Designing a minibinder against a Mesorhizobium twin-arginine translocation pathway signal

This site mixes two kinds of chemistry: its helices expose leucines, isoleucines and tyrosines right beside arginines and a lysine. A binder has to cover the greasy surface without burying charges unpaired. The target is the twin-arginine translocation pathway signal protein from Mesorhizobium sp. Pch-S, possibly just one domain of it. All structures here are predicted, and every verdict on binding is computed from them rather than measured.

Target sequence: MEAMMAKITRRTIMKSIPTYGLAAVVPATAAAMDSPDRQLLALGVEFEARWSAERAVYEAEKGQDTHESDERCNAAARQTREVVELMTGHTAKTLAGYRLLARAYVWCRGENPDQPMAVSLDGPYDTTDKAIRSNLINSLLGHI

The starting binder, with three helices and 63 residues: MEQAAIDLLAAILRRIEEYRRNYGFSYDEAVDLLIKGLVEKLMEGSESDDAVPEIAREVFPND

Backbone model:
Amino acid sequence: MEAMMAKITRRTIMKSIPTYGLAAVVPATAAAMDSPDRQLLALGVEFEARWSAERAVYEAEKGQDTHESDERCNAAARQTREVVELMTGHTAKTLAGYRLLARAYVWCRGENPDQPMAVSLDGPYDTTDKAIRSNLINSLLGHI
Amino acid sequence: MEQAAIDLLAAILRRIEEYRRNYGFSYDEAVDLLIKGLVEKLMEGSESDDAVPEIAREVFPND
Repeated sequence: MEAMMAKITRRTIMKSIPTYGLAAVVPATAAAMDSPDRQLLALGVEFEARWSAERAVYEAEKGQDTHESDERCNAAARQTREVVELMTGHTAKTLAGYRLLARAYVWCRGENPDQPMAVSLDGPYDTTDKAIRSNLINSLLGHI
Repeated sequence: MEQAAIDLLAAILRRIEEYRRNYGFSYDEAVDLLIKGLVEKLMEGSESDDAVPEIAREVFPND
């Protein structure tokens, strides 16, 4: 059973995957300011900016296999993680909010934002990962 | 808790148990596979907040 699931670390995946062009998430409208998800959507703007910057680091470090390169990638990931951890304080009430939590989940699993189907099931699972997926479930349970 | 939410929770828990039984997954692996399906549906480009209940029922159908 376990032999059917390849184990891939976040760092290895991030350096190995071809960089796709950045797809802009269109943020910040008057509707976003009036949304019941206003705070989550504001965090989403920062999250997408930091994730984009993180991916630029991965592209710059592509093919490098040194501790210094790994540390630069990890430092970029820590910047995005700061915002994702703040997002764990929110459940979603709108489709836009659900999509942001979904994208944060993709980030937690180390996947390309343009290919969420490639989500890895292999560890590690941390408190941020678990909190985001719990927020998605709790949002649905309160929404219905 | 409303009946629809109770039914959704039961469907989620049933799916988790199925994944653990059928694939030998840990709890975390089963939840992540379930969430992957939800995430895929959320990304499919609906434009209405009313789509969220439909997506939930599609991903976790009641029996």

Each round mutates the baseline, the best design so far. Mutated positions always belong to the binder, and the residues they touch to the target.

Round 1 makes N22E, D28Y, D32V and K36A. N22 has no regular partner, D28 pairs with target K130 and R133, D32 with R109 and R133, and K36 hydrogen-bonds to the M117 backbone. Owing to these mutations, the predicted complex weakens sharply, with no reliable placement of the binder. Stripping two acids from a basic patch is a likely cause.

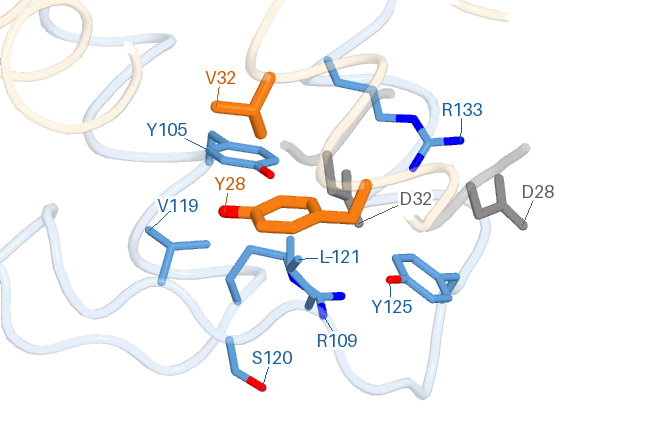
D32V and D28Y laid onto the earlier pose near target R109 and R133, with old side chains gray, new ones orange and target residues blue. Dashes in these pictures mark polar contacts in a single prediction; some don't hold up in repeat predictions, and the text doesn't count them.

Round 2 tries L8Y, F25Y and E29S. L8 rests on target L140 and L141, F25 on L121, and E29 grazes L121 and Y125. For this variant, predicted affinity declines steeply. Y25 keeps L121 and S29 hydrogen-bonds to Y125, but Y8 trades both leucines for I144, perhaps because the ring fits poorly against them.

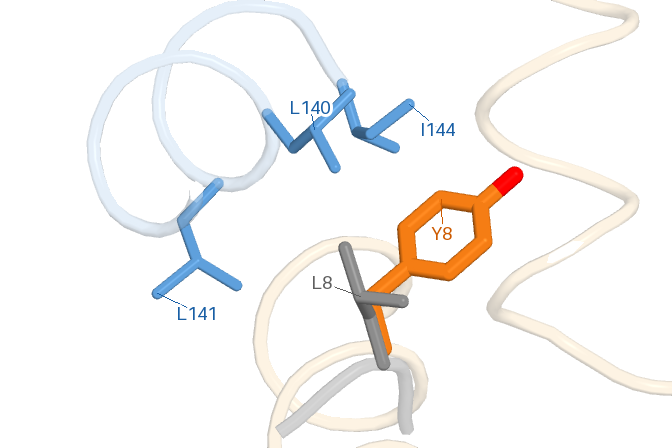
L8Y beside target L140, L141 and I144.

Round 3 combines V31D, K36Y, E40M and V52M. V31 lies against target R133, K36 and E40 against M117, and V52 against L95, Y98 and H143. When it comes to this set, predicted binding gets much worse. No dependable pose emerges, so contacts cannot identify the cause.

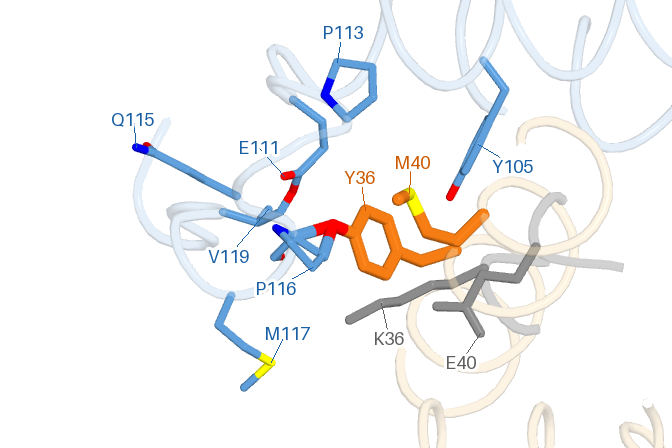
K36Y and E40M near target P116, M117 and V119.

Round 4 brings F25M, D32F, L33W and A56L. F25 touches target L121, D32 holds its two arginines, and L33 and A56 skim L121 and L140. What happens to modeled binding is that it goes far down. M25 loses contact, while F32 covers Y105, R109 and L121, W33 reaches V119, and L56 meets L140 and I144. The added packing probably cannot replace D32's salt bridges.

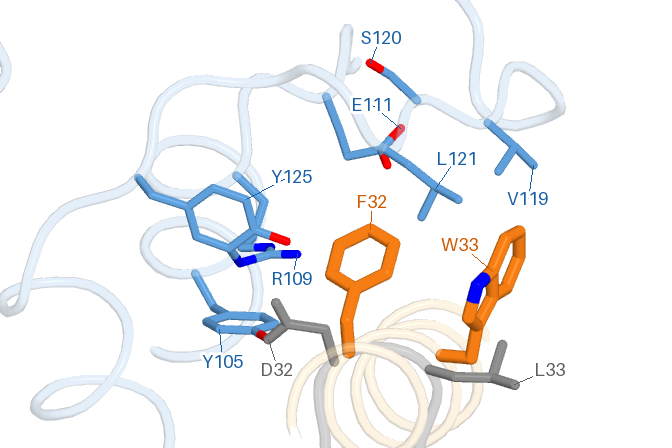
D32F and L33W near target Y105, R109, V119 and L121.

Round 5 makes Y23D, F25Y, L33F and E47D. Y23 has no lasting contact, F25 and L33 lie by target L121, and E47 brushes L95. The modeled complex suggests that these leave binding about unchanged, and the starting design remains the baseline. Y25 leaves L121, F33 takes it up, and D47 pairs with R99, so gains and losses may cancel.

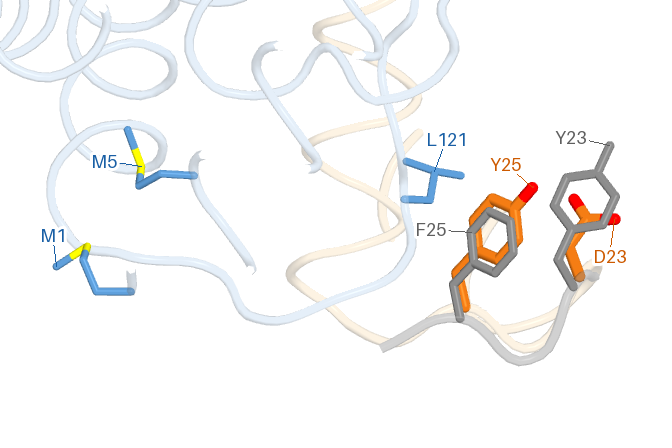
F25Y and Y23D with target M1, M5 and L121.

Round 6 tries G24Q, I35K, E40D and D49I. G24 has no steady partner, I35 nestles among target Y105, R133 and I137, E40 touches M117, and D49 hydrogen-bonds to the L95 backbone. With these mutations, the predicted complex weakens severely and its arrangement becomes uncertain. A lysine in a largely nonpolar slot beside an arginine is a natural suspect.

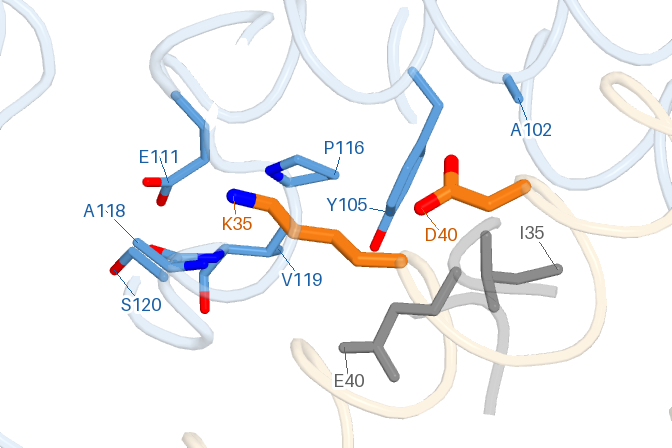
I35K and E40D laid onto the earlier pose near target Y105 and P116.

Round 7 combines E29Q, E44T, S46P and D49E. E29 grazes target L121 and Y125, E44 grazes R99, the S46 backbone bonds to R99, and D49 meets T94 and L95. For this variant, predicted affinity improves, and all four mutations enter the baseline. Q29 settles onto L121 and Y125, T44 makes no regular contact, and the longer E49 adds packing on L95 while keeping its hydrogen bond. P46 retains the R99 bond and may stiffen the loop. Binder D32 loses its R133 bridge, and no single mutation can be credited.

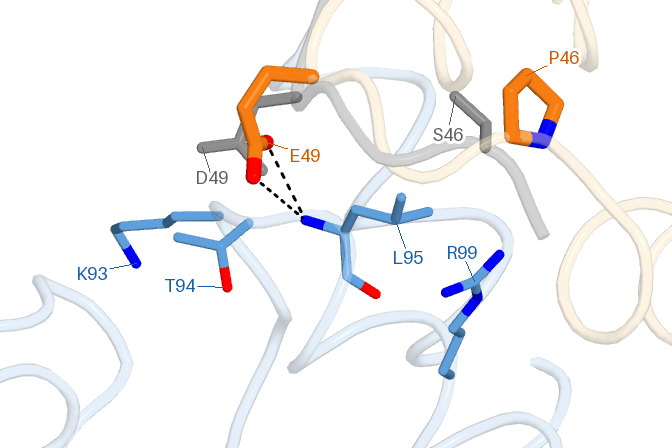
D49E and S46P near target T94, L95 and R99.

Round 8 brings K36S, M43L and E47D. In this baseline, K36 bonds to the backbone of target A118 and S120 but sits near the positive R109, M43 touches R103, and E47 pairs with R99. When it comes to this trio, predicted binding gets better, and all three carry forward. S36 rests on V119, L43 spreads over R99, A102 and R103, D47 keeps the salt bridge, and binder D32 regains R133. Less charge repulsion and broader packing could both contribute.

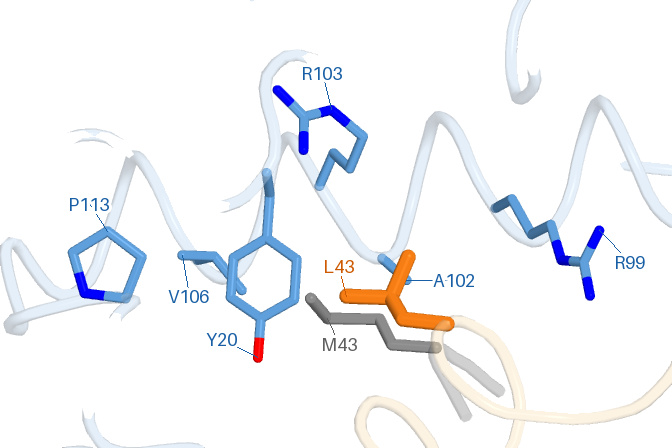
M43L against target R99, A102 and R103.

Round 9 makes A4L and V39Q. A4 just reaches target I144, while V39 sits on A102 and Y105. What happens to predicted binding is that it plunges, leaving no trustworthy pose. Glutamine probably brings too much length and polarity to a snug nonpolar spot, though A4L may share the blame.

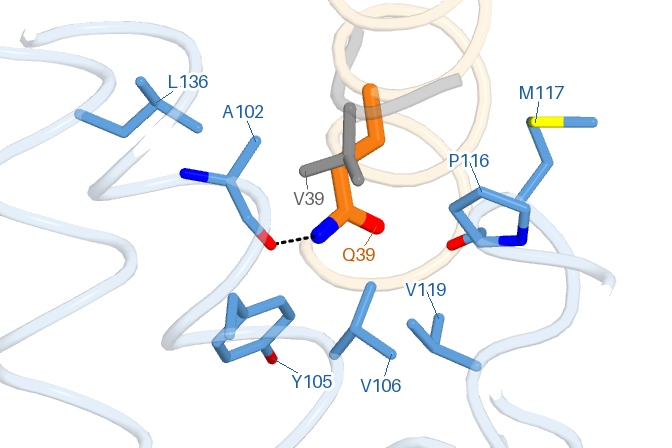
V39Q near target A102, Y105 and V106.

Round 10 tries L8A, D47E and A56D. L8 covers target L140, L141 and I144, D47 pairs with R99, and A56 touches L140. The model suggests that these loosen binding greatly, and it cannot place the binder with confidence. Earlier baselines had E47, so suspicion falls on shrinking L8 and putting a charge against L140.

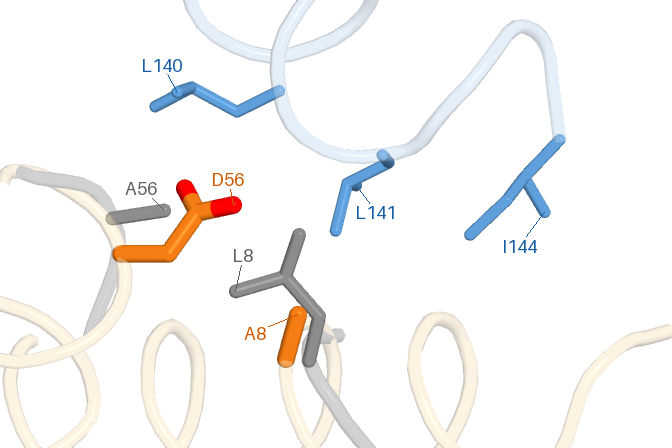
L8A and A56D near target L140, L141 and I144.

Round 11 pairs F25S with V52L. F25 now only skims target L121, and V52 fits among L95, Y98 and H143. Owing to this pair, the modeled complex weakens. S25 has no steady contact, and L52 keeps L95 and Y98 but loses H143, hinting that the compact valine fits better.

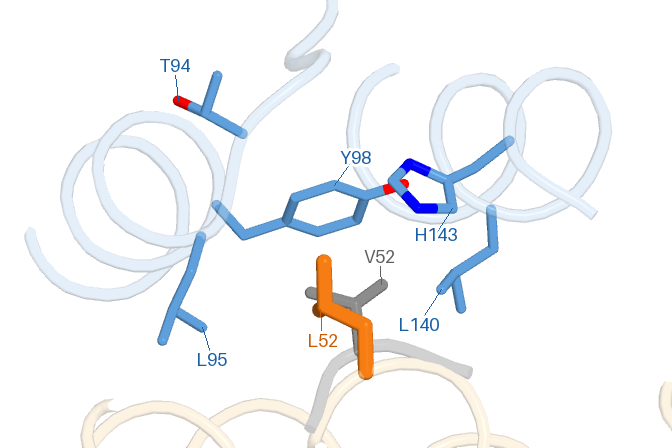
V52L among target L95, Y98 and H143.

Round 12 combines A4W, Q29Y and I35F. A4 grazes target I144, Q29 hydrogen-bonds to D122 and the L121 backbone, and I35 lies among Y105, R133 and I137. For this variant, predicted affinity declines drastically, with no convincing pose. Three new rings may crowd the interface, particularly at the enclosed position 35.

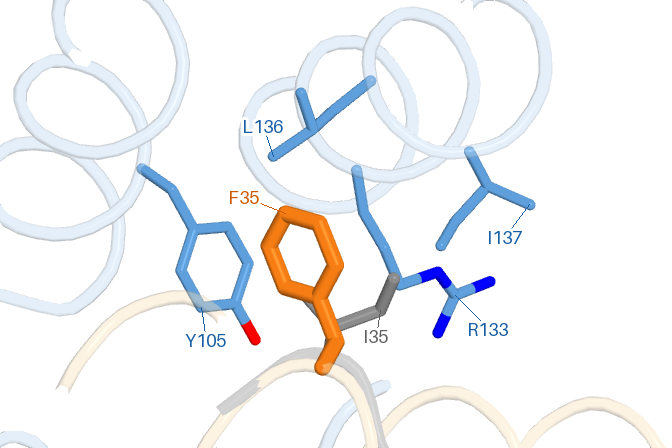
I35F near target Y105, R133 and I137.

Round 13 brings D32Y, L33K and E49K. D32 bridges target R109 and R133 and hydrogen-bonds to Y105 and Y125, L33 brushes L121, and E49 holds T94 and L95. When it comes to these, predicted binding gets worse. Y32 merely leans on R109 and Y125, K33 remains marginal, K49 lets go, and binder D28 loses K130. Swapping acids away and adding lysines plausibly suits this basic surface poorly.

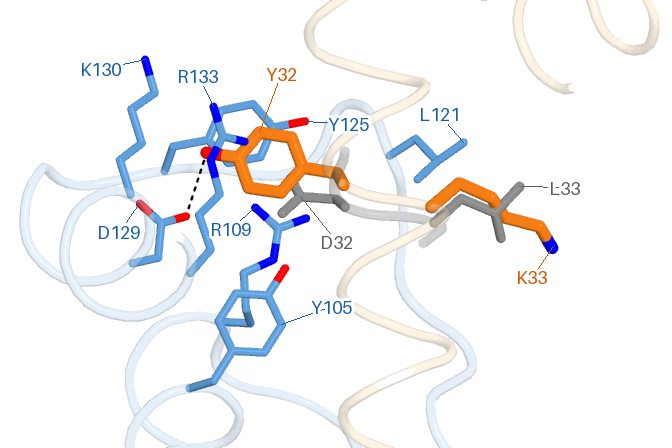
D32Y and L33K near target R109, L121, Y125 and R133.

Round 14 makes L9Q and L42M. L9 rests on target L141, and L42 on Y98 and A102, with a backbone bond to R99. What happens to computed binding is that it goes down. Q9 hardly reaches L141, M42 loses A102 but keeps the rest, and binder I12 leaves I137. Thinner hydrophobic packing is the likely cost.

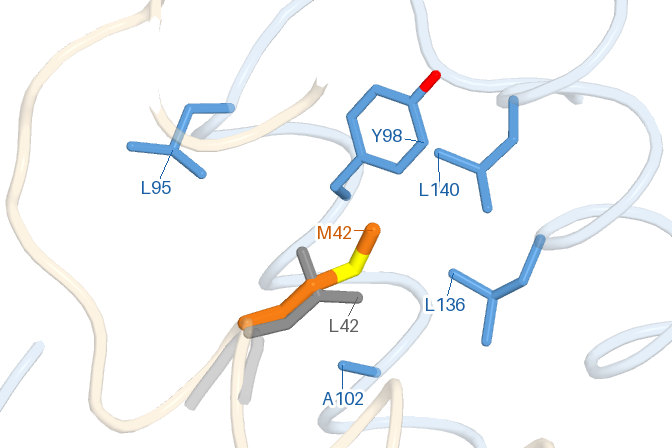
L42M near target Y98 and A102.

Round 15 tries V31A, V39A, E40W and D47Y. These positions meet target R133, A102 and Y105, M117, and R99, respectively. The modeled complex suggests that this set loosens binding considerably. A31 keeps R133 and W40 finds P116, but A39 falls short of Y105 and Y47 cannot form the R99 salt bridge. Either loss could matter.

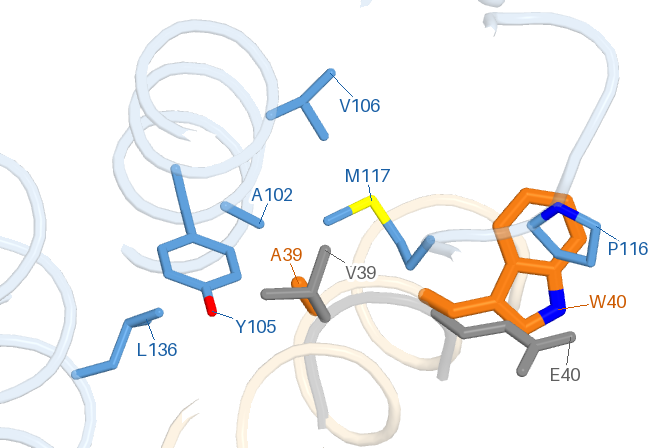
V39A and E40W near target A102, Y105 and P116.

Round 16 combines E2M, L9K, S36G and L43P. E2 skims target I144, L9 touches L141, S36 touches V119, and L43 spans R99, A102 and R103. With these, the predicted complex weakens greatly and has no well-defined pose. Glycine and proline probably destabilize the binder's second helix, while lysine is a poor partner for L141.

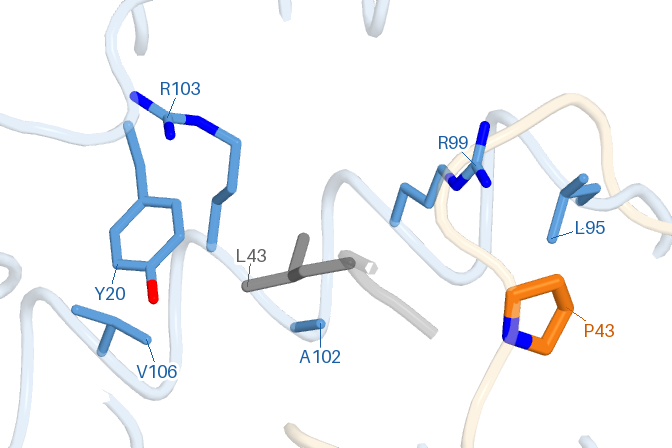
L43P laid onto the earlier pose near target R99, A102 and R103.

Round 17 pairs E2S with R15S. E2 only grazes target I144, and R15 has no regular partner. For this variant, predicted affinity improves, making it the baseline. Neither serine adds a contact, and binder D28 and D32 lose Y125, so the contacts do not explain the gain.

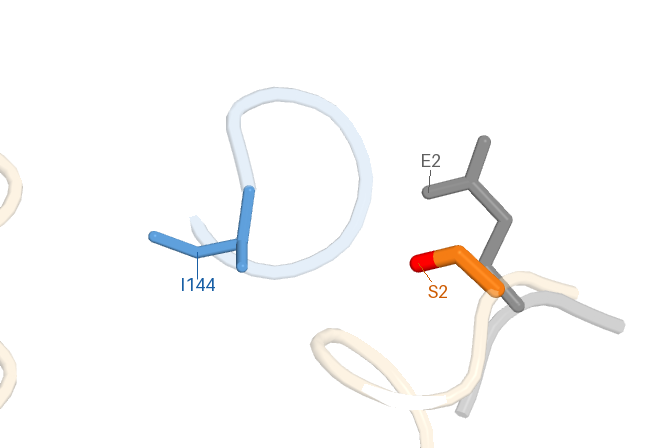
E2S near target I144.

That design is the best of the run, carrying E2S, R15S, E29Q, K36S, M43L, E44T, S46P, E47D and D49E. It is predicted to bind far better than the start, through a confidently modeled interface.

Its sequence: MSQAAIDLLAAILRSIEEYRRNYGFSYDQAVDLLISGLVEKLLTGPDSEDAVPEIAREVFPND

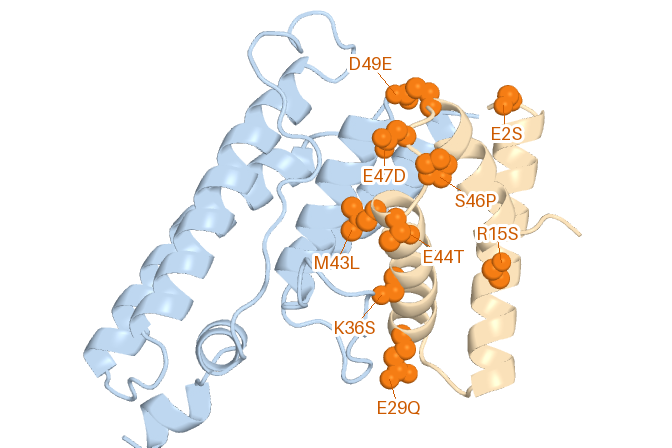
The final complex, with the target pale blue, the binder pale orange and side chains that differ from the start as orange spheres.

Since mutations always came in groups, the lessons for individual positions are inferences. The predictions favor an aliphatic face on the binder's second helix: I35 against target Y105, R133 and I137, L38 on L140, V39 on A102 and Y105, L42 on Y98 and A102, and L43 across R99, A102 and R103. The flanking helices extend it, with binder L8, L9 and I12 covering target L140, L141 and I137, and V52 fitting among L95, Y98 and H143.

Around that core, the predictions favor acids: binder D28 for target K130 and R133, D32 for R109 and R133, and D47 for R99, with E49 bonding to the L95 backbone. A small, neutral serine at binder position 36 appears to suit the neighborhood of target R109. They disfavor giving up those acids for nonpolar bulk, putting polar groups or large rings into the aliphatic face, trimming it to alanine, and placing proline within the second helix.